The target was an R3H domain-containing protein from Acidobacteriota.

Target sequence: MSSWNTEAAIDAIGDFLDDLLDAAGFDLEFEISEGEVGVELISPDILVEFEGEDLPLLLENRGELLLALEQLTLEAIRTPHEERYRILFDADDYRLGRIEELQATARVAADKVRSTGIPFHFQPMTSRERRILHLALRDEPGVKSLSEGMAPQRHTVIHPA

Starting binder: GKEYTEEDLKEVEKEIDAMVAAGELKTEQEIANRRIYLIASVIAMKGVFKKLKKIKENEPENRKILIQRLVSTAKELYILIERAAYQ

All the structures here were modelled, so every effect on binding is a prediction rather than a measurement.

## Variant 1

We begin with F49→Q and L70→P, which were predicted to weaken binding greatly. F49 had rested against the target's F16, D19, L20 and A23, and L70 against its F26, L65 and L72. The variant could not be placed reliably, perhaps because glutamine is polar and proline disrupts helices.

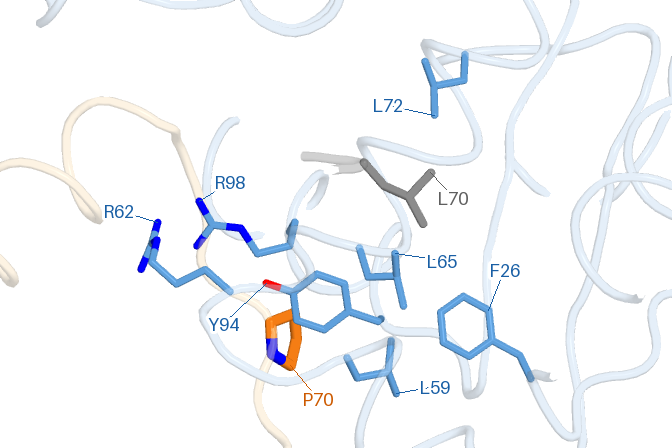
L70→P overlaid on the earlier pose near target F26, L65 and L72, with the old side chain gray, the new one orange and target residues blue. Each close-up shows one of several predicted models, with close polar atoms joined by dashes; the discussion ignores those that don't recur across predictions.

## Variant 2

In this binder, L52→V with L77→Y sharply reduced predicted binding. Valine still touched the target's A23 and A24, while tyrosine kept target E75 and added L72. The contacts don't explain the drop, and the starting binder remained our working design.

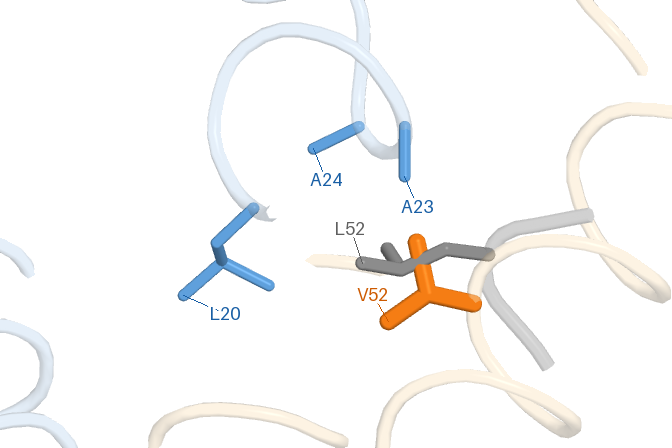
L52→V beside target L20, A23 and A24.

## Variant 3

With M45→E and F49→Y, the binder likely ranked above the working design. Curiously, both positions in helix 2 lost contacts, keeping only target A76 and A23, respectively. But the binder's A44 now met target E75 and A76, and its S41 hydrogen-bonded to the E75 backbone, so the helix may have settled differently. Both changes were carried forward.

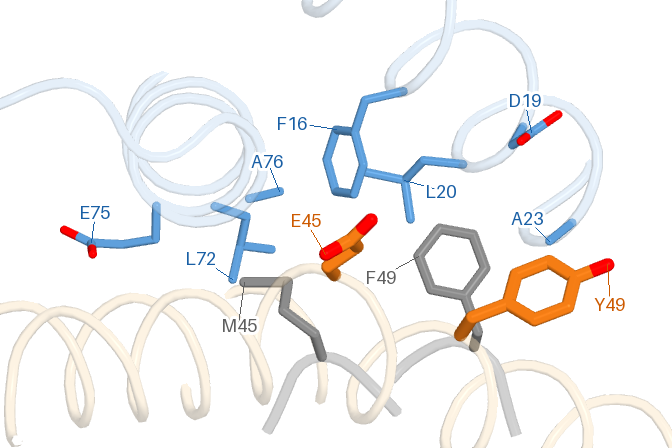
M45→E and F49→Y near target F16, A23, L72 and A76.

## Variant 4

The modelled grip of the L70→Y, T73→V variant loosened considerably. Valine touched target L72 as threonine had, and tyrosine added target L20 and L69 to leucine's partners. Yet the binder's Y49, I67 and A74 lost packing, suggesting that the ring crowded this hydrophobic patch.

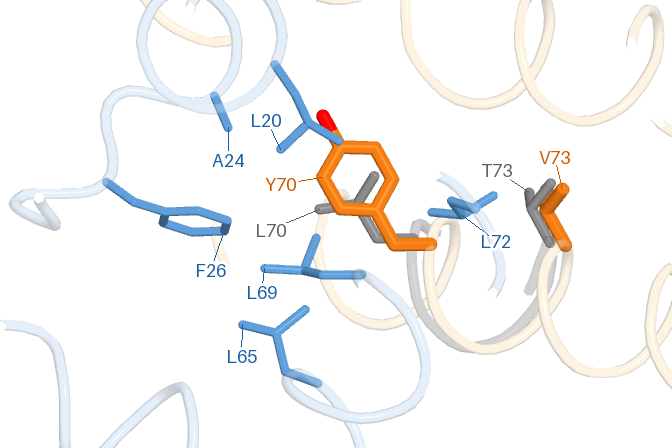
L70→Y and T73→V among target L20, F26, L65, L69 and L72.

## Variant 5

Combining E15→D with Y86→E gave a weaker predicted binder. Near the binder's end, the new glutamate kept target R154 and gained M150 and a backbone hydrogen bond to A151. In helix 1, however, the salt bridge to target R78 vanished, possibly because aspartate was too short.

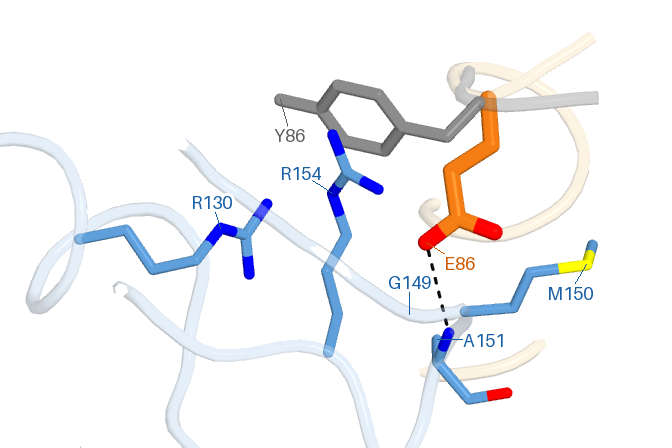
Y86→E near target M150, A151 and R154.

## Variant 6

Following V71→I and Y78→R, the binder was expected to bind more weakly. Isoleucine added target L65 to the existing E64 contact. Arginine lay against target Q71 and T126 as tyrosine had, but lacked its hydrogen bond to the S127 backbone, a plausible cost.

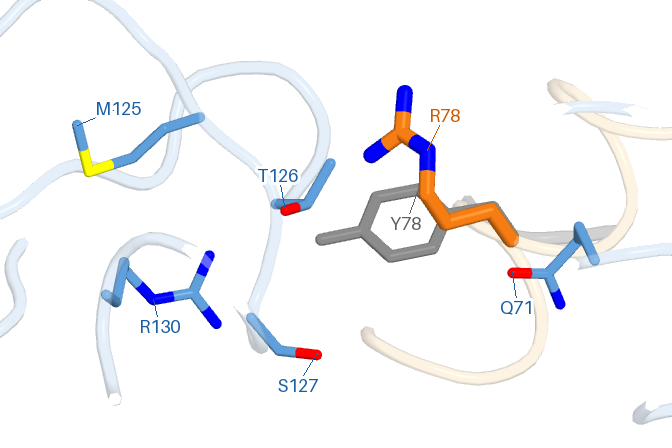
Y78→R beside target Q71, T126 and S127.

## Variant 7

Together, R63→F and R83→K weakened predicted binding severely. In helix 3, R63 had formed a salt bridge with target D54, which phenylalanine cannot do, and R83 had touched target M150 and hydrogen-bonded to the A151 backbone. No dependable arrangement emerged to show which change mattered.

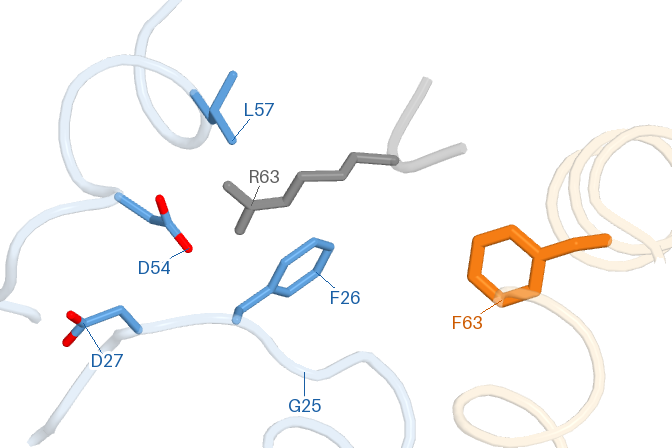
R63→F overlaid on the earlier pose near target F26, D54 and L57.

## Variant 8

Here, L70→I with I81→V boosted predicted binding. Isoleucine held target F26 and L65 but released L72, while valine held target E75 but released H81. The binder's S41 gained a hydrogen bond to the target's A76 backbone. Perhaps these branched side chains let the helices sit more comfortably. This became the working design.

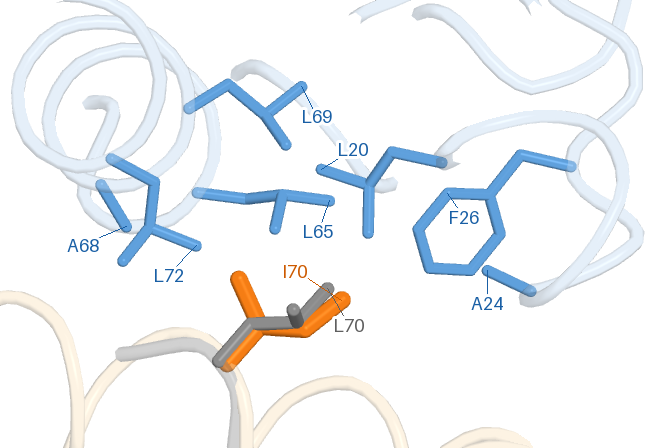
L70→I among target F26, L65 and L72.

## Variant 9

With Q29→E and Y86→N, the binder likely ranked alongside the working design. Position 29 had no lasting target contact either way. Asparagine kept target R154 and let go of H81, suggesting that the ring at 86 was dispensable. Neither change was kept.

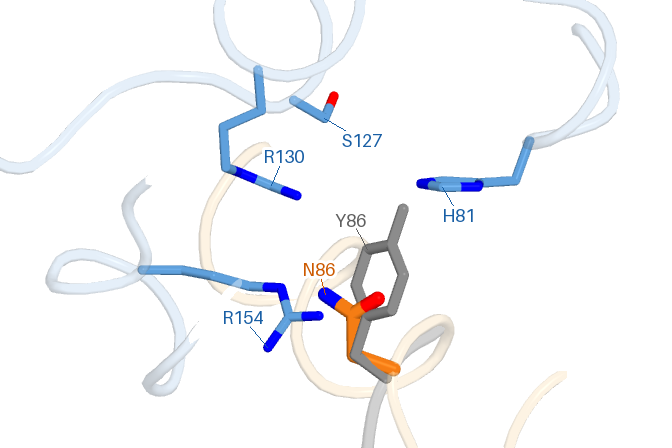
Y86→N near target H81 and R154.

## Variant 10

The predicted grip of the A44→S, I70→L variant loosened. Serine kept alanine's contacts and added a hydrogen bond to the target's L72 backbone, and leucine regained L72. Meanwhile, the binder's V81 lost target E75. Notice that extra contacts at the changed positions did not guarantee a better fit.

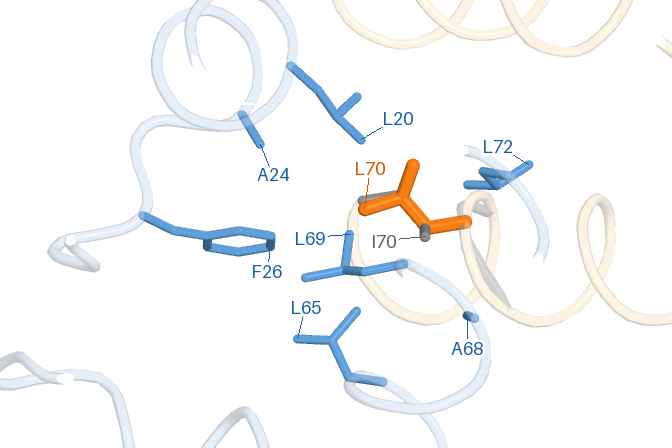
I70→L among target F26, L65 and L72.

## Variant 11

Pairing E15→Q with Y78→F produced a much weaker binder in the model. Glutamine reduced the salt bridge with target R78 to a neutral hydrogen bond. Phenylalanine kept target Q71 and T126 and added A151, but had no hydroxyl for the S127 backbone. Either polar loss could have mattered.

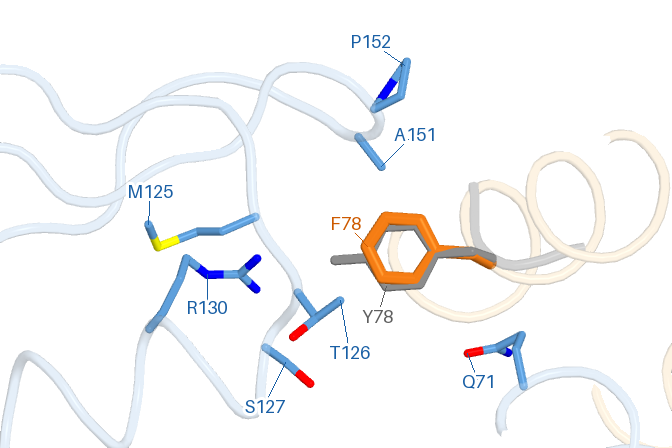
Y78→F near target Q71, T126, S127 and A151.

## Variant 12

After V81→A and E82→K, the binder was predicted to bind far more weakly. V81 had leaned on target E75, while the binder's E82 had hydrogen-bonded to target H81 and S127 and paired with R130. The variant found no trustworthy placement. Lysine may have been repelled by that arginine, and alanine offered less surface.

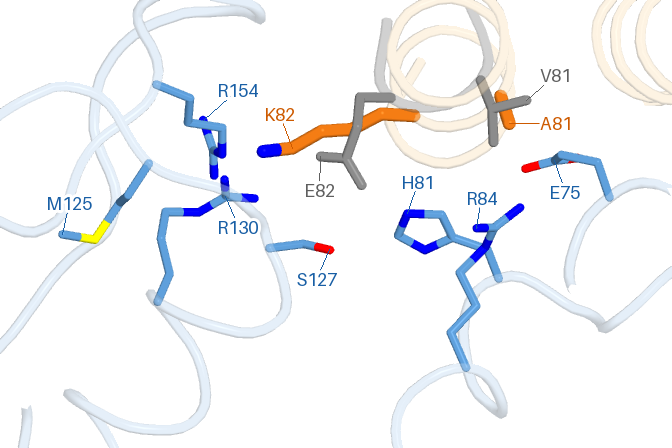
V81→A and E82→K overlaid on the earlier pose near target E75, H81, S127 and R130.

## Variant 13

Introducing L52→N and I70→V greatly weakened computed binding. Asparagine lost leucine's contact with target A24, while valine lost target F26 and only grazed L65 and its neighbors. The binder shifted, and its E15 parted from target R78. Too little hydrophobic bulk may have remained to anchor it.

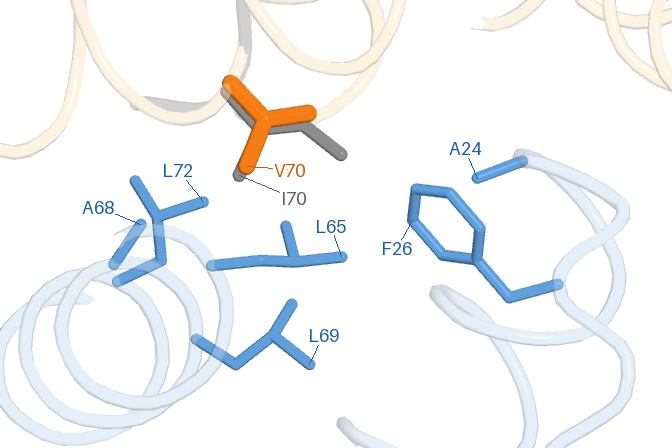
I70→V near target F26, L65, A68 and L72.

## Variant 14

In the working design, E15→L with Y37→S reduced predicted binding substantially. Position 37 went from brushing target H81 to brushing E75. Leucine could not form a salt bridge with target R78, and the binder's S41 also lost its hydrogen bond to that arginine, probably leaving the charge poorly satisfied.

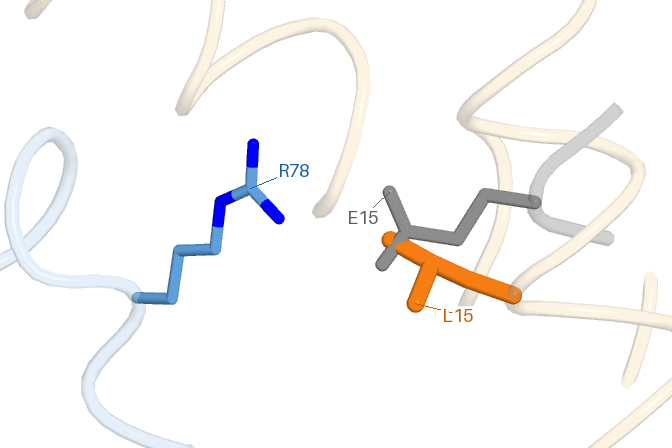
E15→L beside target R78.

## Variant 15

With K51→L and E82→Q, the binder likely ranked above the working design. K51 had made no stable contact, whereas leucine offered a hydrophobic partner to target L72. Glutamine gave up the bonds to target H81, S127 and R130, retaining only faint contact. Elsewhere, the binder's R34 paired with the target's own E82, and binder Y37 hydrogen-bonded to the target's H81 backbone. These gains may have outweighed the losses, and both changes stayed.

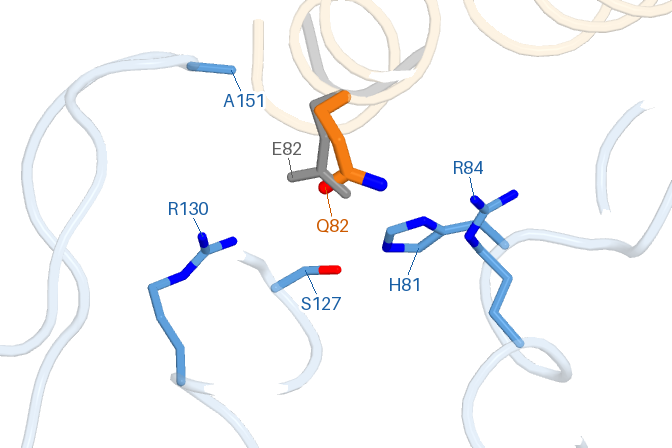
E82→Q near target H81, R84, S127 and R130.

## What this target wants

That last variant was the best overall, with a confidently modelled interface and predicted binding far above the start. It carried M45→E, F49→Y, K51→L, L70→I, I81→V and E82→Q.

Final binder: GKEYTEEDLKEVEKEIDAMVAAGELKTEQEIANRRIYLIASVIAEKGVYKLLKKIKENEPENRKILIQRIVSTAKELYILVQRAAYQ

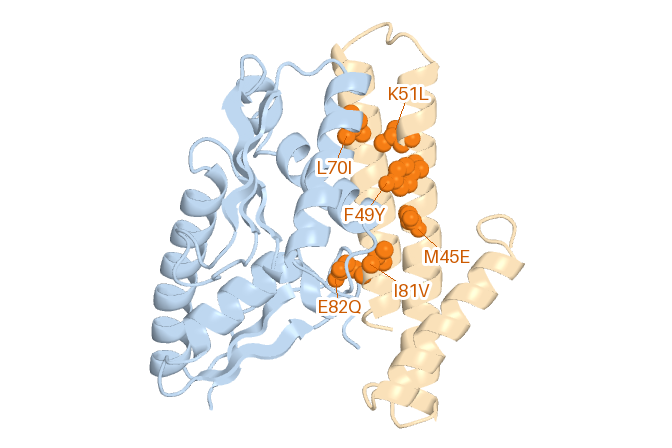
The final complex, with the target pale blue, the binder pale orange and side chains that differ from the start as orange spheres.

Because changes always came in pairs, our lessons about single positions are inferences. The predictions favor a hydrophobic center: binder V48, Y49, L51 and L52 covering the target's F16, L20, L72 and A76, and binder L66, I67 and I70 around its F26. Isoleucine seemed to suit position 70 best, while variants with proline, tyrosine or valine there fared badly.

Around that center, the predictions favor polar partners with enough reach. Binder E15 and E45 paired with target R78, and binder R34, K56 and R63 with target E82, D19 and D54, respectively. Binder Y78 and R83 hydrogen-bonded to the target backbone at S127 and A151. Binder position 81 accepted valine, 82 did not need its negative charge, and 86 tolerated asparagine.

The predictions argue against shortening or neutralizing binder E15, replacing its Y78 or R63, shrinking its L52, or placing a positive charge at 82, opposite the target's R130.